This site on a glutaredoxin domain-containing protein from Streptosporangiaceae asks a binder to meet two kinds of chemistry at once: aromatic rings that invite burial, and charged side chains and loop backbone that need polar partners. The binder is a nanobody, numbered sequentially along its chain. All structures and outcomes here come from computed models of the interface, with nothing measured.

Target sequence: MSAISSVLSTTAISFLAAYTLWLVLTNLPRRGYASSFKDADHGGVVLYWRPGCRFCMRLRLRLRFTRLSYHEINIWKDQEAARFVRSVADGNETVPTVTVAGRAMVNPSLQQLIDAVKVSAPQLLPAEDGRKKPSQP

Starting nanobody: QVQLQESGGGLVQAGGSLRLSCAASGSISSINSMGWYRQAPGKLRELVAAIMDNGGTEYADSVKGRFTISRDNAKNTVYLQMNSLKAEDTAVYYCNALLEDWDYAYDYWGQGTQVTVSS

Modelled complex:
Amino acid sequence: MSAISSVLSTTAISFLAAYTLWLVLTNLPRRGYASSFKDADHGGVVLYWRPGCRFCMRLRLRLRFTRLSYHEINIWKDQEAARFVRSVADGNETVPTVTVAGRAMVNPSLQQLIDAVKVSAPQLLPAEDGRKKPSQP
Amino acid sequence: QVQLQESGGGLVQAGGSLRLSCAASGSISSINSMGWYRQAPGKLRELVAAIMDNGGTEYADSVKGRFTISRDNAKNTVYLQMNSLKAEDTAVYYCNALLEDWDYAYDYWGQGTQVTVSS
């Protein structure tokens, strides 16, 4: 087995790894921005969640692949966020709870969330053809 | 439906200890976590400690190292061991059970038990 064959194999693997990393980095699923209730951008999308919540983890995972910019608030660490969730969930701390431009949805599907973004915060959607048109209302 | 019965509150000197108990009954198979919240007059209710069905625990920063949550699965009871109590721990303590059924999440609250820490 020649040293040239070994070098060519290593080079090919390195290019594949670099290309794969580049694809991942340029298409990286977007993590939610960890925030407090006070600091979150309530004009956009805010996800209220807690550790151990299975529906929360499923929604968080799906959101990461939408490239939607959003904030995440762990209500077990944020008393104001927990109070807010109780105010919209009939006194319960039901999560996931999502607001879009301040309008709350308790236990929404991803589709319900995306539909709300289309109506109330369309600037957060991935751009069609690379950018949004300036004349949209 | 889940019912929660709290016990173990009372008056204790600063530096002392109390153990709170919360027994759950009813439709308990859907319980995802149980825990303790507290509310002092004029303050927001806050999580003190929670124990999840996978055994994981969560604590408020103000109680870490002093309080321990534990669960007795045979009795469907959670305990909060509160050591090195401070005046700031004075509050009504509420047991909470969070359920995740297939379609919905719910929670249930106990009636509350008073803990008073005298200095």

Each mutant is built on the best design so far and compared with it. Replaced residues belong to the nanobody, and the partners they touch belong to the target.

## Mutant 1: D101Y

Asp101 in CDR3 only grazes the target's Phe55. Predicted affinity is essentially unchanged, and the replacement is dropped. Tyrosine also just brushes Phe55, so its ring apparently finds little to cover.

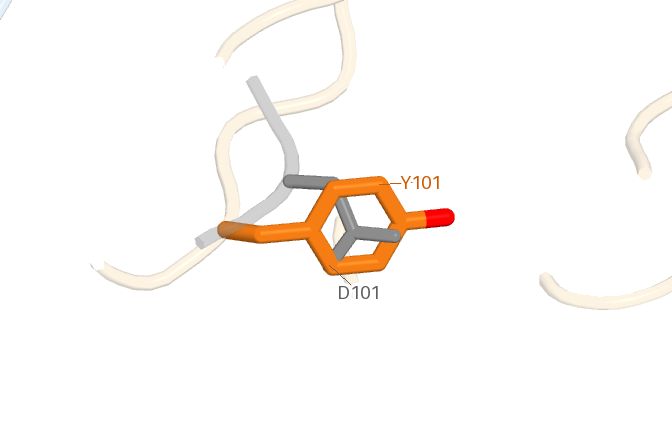
D101Y, with no target residue near enough to draw; close-ups show old side chains gray, new ones orange and target residues blue. These views use one predicted model apiece and draw its polar contacts as dashes; the text goes by what most predictions agree on, which may be fewer bonds.

## Mutant 2: Y104T/A105S

In CDR3, Tyr104 skims Phe55 and Asn107, while Ala105 skims Thr94 and Val95. The mutant comes out ahead in the prediction and becomes the best design so far. Thr104 hydrogen-bonds to Asn107, and Ser105 packs against Phe55 and bonds to the Val95 backbone. Small hydroxyl side chains seem to turn loose contacts into specific ones, though either replacement could be responsible.

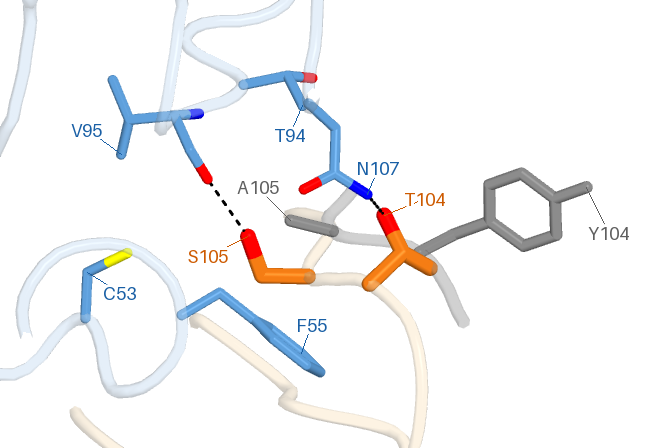
Y104T/A105S beside the target's Phe55, Thr94, Val95 and Asn107.

## Mutant 3: E100G/D107P

Both replacements remove CDR3 acids. Glu100 lies against Cys53, Arg54 and Phe55, binding Arg54 through a salt bridge and a backbone hydrogen bond; the binder's Asp107 pairs with Arg50. Predicted affinity is far lower, and no reliable pose emerges. Losing both arginine partners, or reshaping the loop with glycine and proline, could explain it.

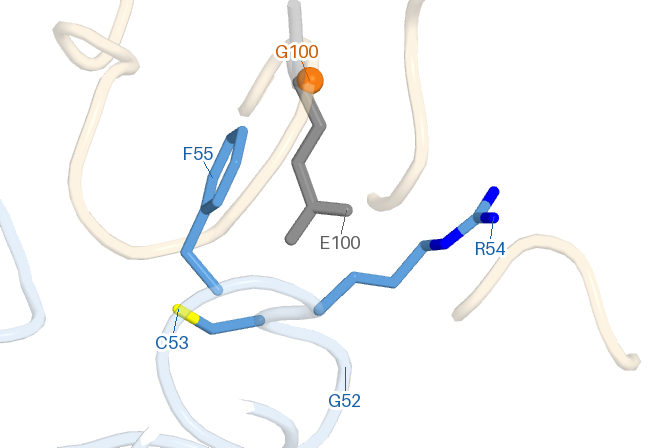
E100G overlaid on the earlier pose, near the target's Cys53, Arg54 and Phe55.

## Mutant 4: S33W/S105F

Ser33 in CDR1 lightly touches Trp76, and Ser105 contacts Phe55 and the Val95 backbone. This mutant is expected to be a much weaker binder, with no dependable placement on the target. Either ring may be too bulky, and phenylalanine cannot supply serine's hydrogen bond.

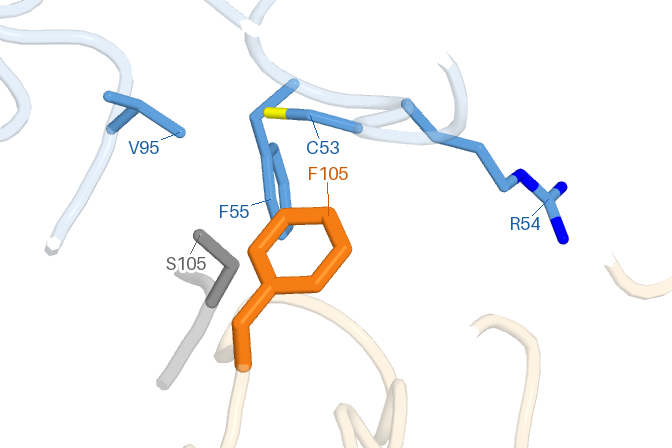
S105F overlaid on the earlier pose, near the target's Phe55 and Val95.

## Mutant 5: Y59W/T104W

Tyr59 in CDR2 bonds to Lys77 through its own backbone, and Thr104 bonds to Asn107. The prediction is about level, so neither replacement is kept. Trp59 retains the backbone bond and Trp104 rests against Val106 and Asn107, while the binder's Glu58 loses its salt bridge to Lys77. New packing may offset the lost polar contacts.

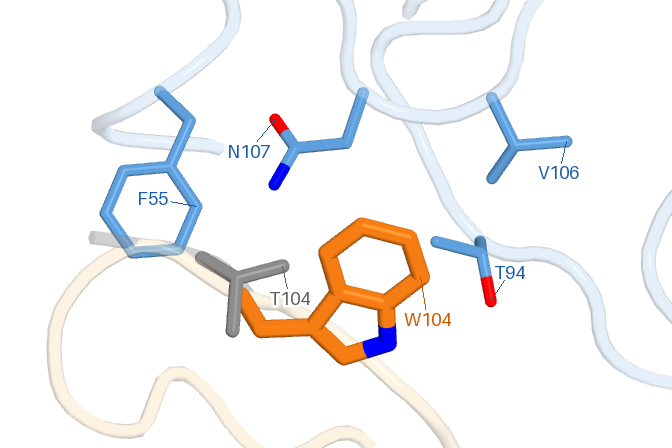
T104W with the target's Phe55, Val106 and Asn107.

## Mutant 6: Y59F/N96D

Tyr59 has its backbone bond to Lys77, while Asn96, at the base of CDR3, scarcely reaches Arg50. The mutant falls far behind in the prediction. Neither new residue holds a consistent contact, and Thr104 loses its bond to Asn107, although Ser33 gains one to Arg50. An acid in a possibly sheltered position may disturb CDR3, but the pair leaves the cause open.

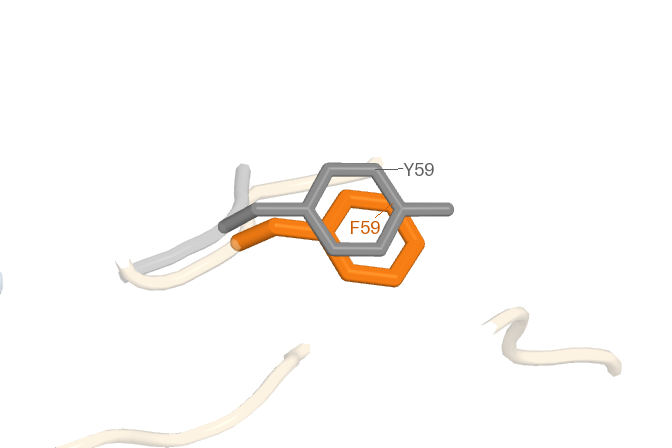
Y59F, with no target residue within drawing range.

## Mutant 7: A50W/L98H

Ala50 in CDR2 sits against Trp76, and Leu98 in CDR3 against Arg50 and Cys53. Predicted affinity drops sharply, and the model cannot settle on a pose. Tryptophan may crowd Trp76 where a methyl group fits, or histidine may be a poor substitute for nonpolar leucine.

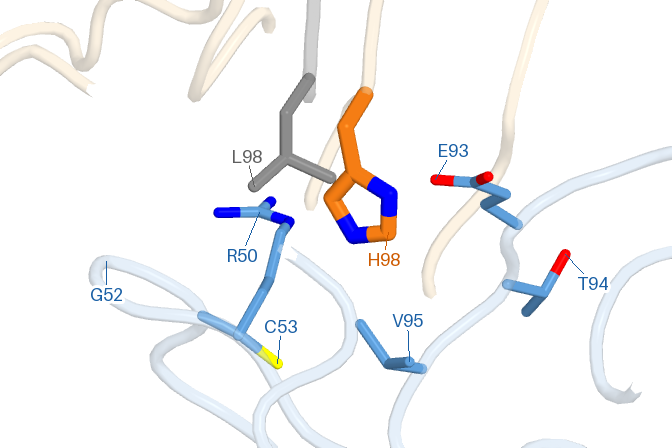
L98H among the target's Arg50, Cys53 and Glu93.

## Mutant 8: S33R/D103E

Ser33 has only marginal contact with Trp76, and Asp103 in CDR3 uses its backbone to bond to Asn107. A much weaker binder is expected, and its orientation is uncertain. Arginine could bring bulk and positive charge too near the target's Arg50, though the longer acid may also contribute.

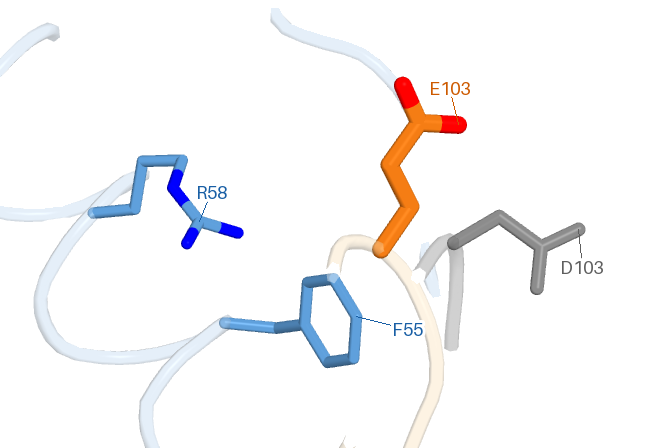
D103E overlaid on the earlier pose, near the target's Phe55 and Arg58.

## Mutant 9: M52K/N96E

Met52 in CDR2 covers Pro51, Gly52 and Trp76, while Asn96 hardly meets Arg50. The mutant comes out far behind in the prediction, without a trustworthy pose. Lysine would put a charge on a largely nonpolar patch. An acid at 96 also features in mutant 6, so both replacements are suspect.

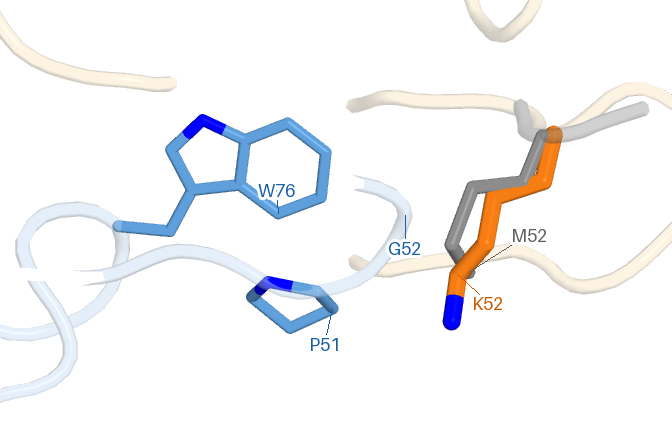
M52K overlaid on the earlier pose, with the target's Pro51, Gly52 and Trp76.

## Mutant 10: Y59W

Tyr59, the backbone partner of Lys77, now changes alone. Predicted affinity holds steady, and tyrosine stays. The backbone bond survives, while Glu58 again loses its salt bridge. Read alongside mutant 5, this suggests that T104W is also roughly neutral.

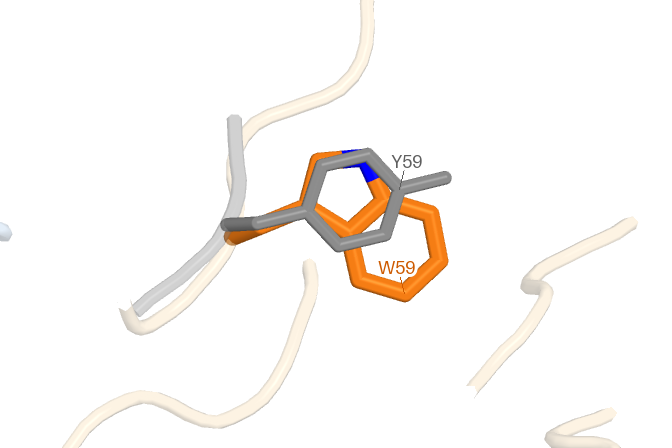
Y59W, with no target residue close enough to show.

## Mutant 11: Y59V

A small branched side chain replaces the ring of Tyr59, whose backbone meets Lys77. The two designs are about even in the prediction, and valine is not adopted. Val59 makes no lasting contact, so both ring and bond appear dispensable. That shifts suspicion in mutant 6 toward N96D.

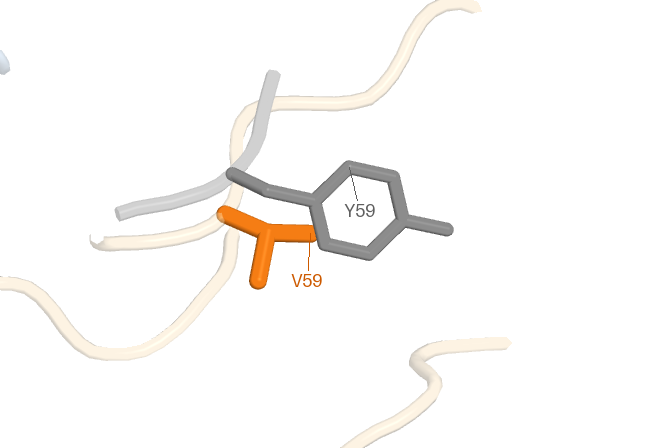
Y59V, with no target residue near enough to appear.

## Mutant 12: E100L

Glu100 packs along Cys53 to Phe55 and holds Arg54 by both charge and backbone. With leucine, predicted affinity is lower. Leu100 still lies against Arg54 and Phe55 but forms neither the salt bridge nor the hydrogen bond, suggesting that packing alone is insufficient here.

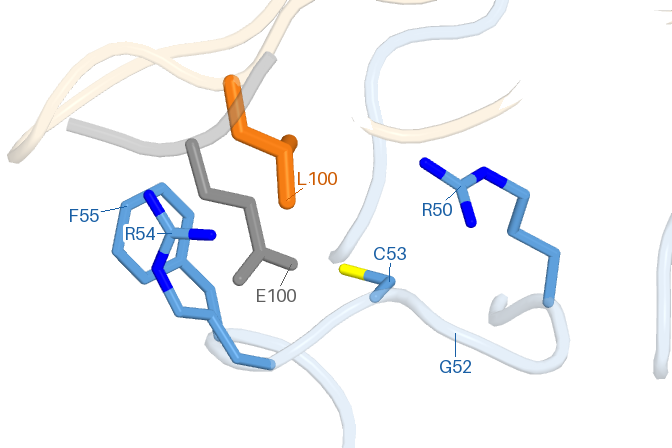
E100L facing the target's Cys53, Arg54 and Phe55.

## Mutant 13: L98W

Leu98 rests on Arg50 and Cys53. The mutant is expected to be a stronger binder and takes over as the best design so far. Trp98 packs against Arg50 and Glu93, its broad ring probably spanning two target loops more effectively than leucine can.

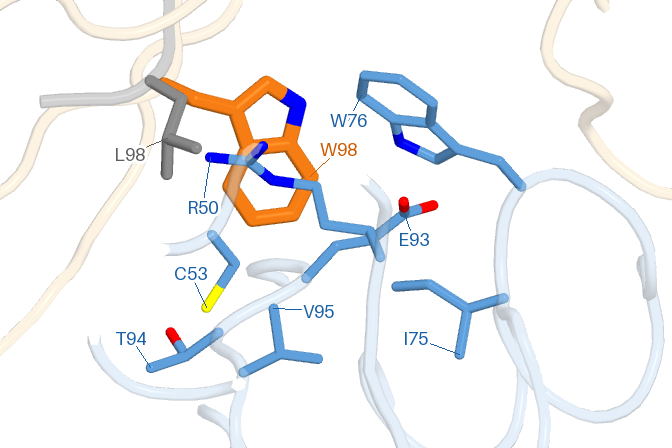
L98W amid the target's Arg50, Cys53, Trp76 and Glu93.

## Mutant 14: W102R/D103Y

Trp102 in CDR3 just brushes Phe55, and the Asp103 backbone bonds to Asn107. The prediction shows no real change, and the pair is set aside. Both contacts persist, and Glu100 gains a salt bridge to Arg50. These two side chains probably contribute little directly.

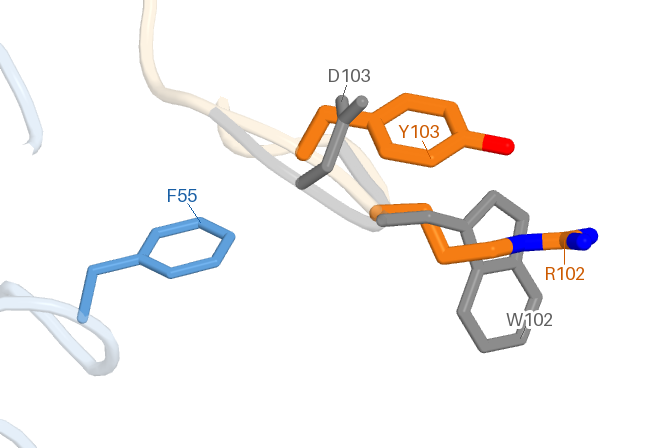
W102R/D103Y near the target's Phe55.

## Mutant 15: E100D/T104Y

Glu100 contacts Cys53 and makes both polar links to Arg54, while Thr104 bonds to Asn107. The mutant comes out behind in the prediction. Asp100 only packs against Phe55, and Tyr104 merely skims that ring. Aspartate keeps the charge but may be too short for the polar links; restoring tyrosine could also carry a cost.

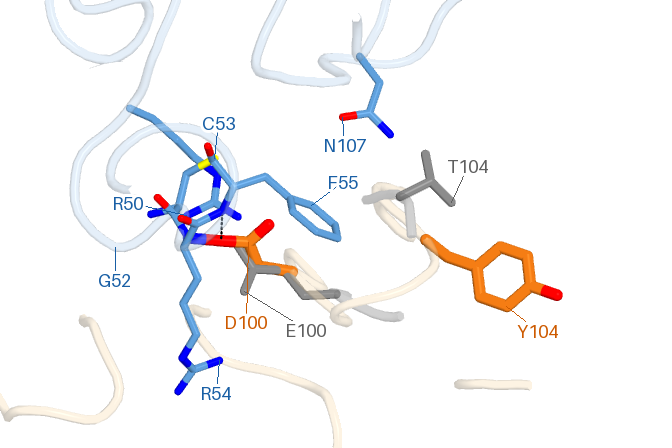
E100D/T104Y with the target's Arg54, Phe55 and Asn107.

## Mutant 16: E100Q/D103S

These replacements neutralize Glu100, the salt-bridge partner of Arg54, and Asp103, whose backbone meets Asn107. Predicted affinity is higher, and both are kept. Gln100 packs against Cys53 and Arg54 and bonds to the backbone of Gly52 and Arg54, while Ser103 preserves the Asn107 bond. Trp98 adds contacts with Cys53 and the Glu93 backbone, and the Ser105 backbone bonds to Thr94. Reach and hydrogen bonding may matter more than charge at 100, although D103S could share the credit.

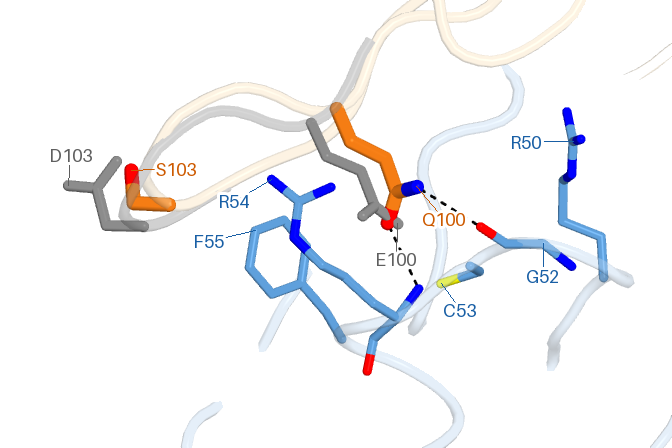
E100Q/D103S beside the target's Gly52, Cys53, Arg54 and Phe55.

## What the target wants

The best design overall carries L98W/E100Q/D103S/Y104T/A105S. Its predicted affinity is far higher than the starting nanobody's, with moderate confidence in the modelled interface.

Final nanobody: QVQLQESGGGLVQAGGSLRLSCAASGSISSINSMGWYRQAPGKLRELVAAIMDNGGTEYADSVKGRFTISRDNAKNTVYLQMNSLKAEDTAVYYCNAWLQDWSTSYDYWGQGTQVTVSS

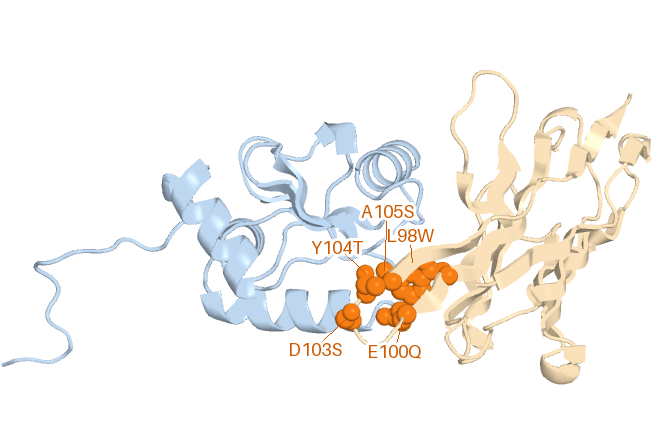
The final complex, with the target pale blue, the binder pale orange and side chains changed from the start as orange spheres.

The binder's Leu47, Ala50, Met52 and Glu58 surround the target's Trp76. Framework residues Tyr37 and Trp109 meet Glu93, while Leu44 and Glu46 meet the helix bearing Gln79; these framework contacts are never varied.

In CDR3, the predictions favor a broad aromatic at 98 against the target's Arg50 and a glutamine-length polar side chain at 100 for the Gly52–Arg54 backbone. They also favor a small hydroxyl at 105 beside Val95, introduced together with threonine at 104. Binder positions 59 and 101 to 103 appear fairly tolerant.

The predictions argue against leucine at 100. With less certainty, because the replacements come in pairs, they also disfavor shortening 100, proline at 107, acids at 96, lysine at 52, histidine at 98 and bulky side chains at 33, 50 or 105.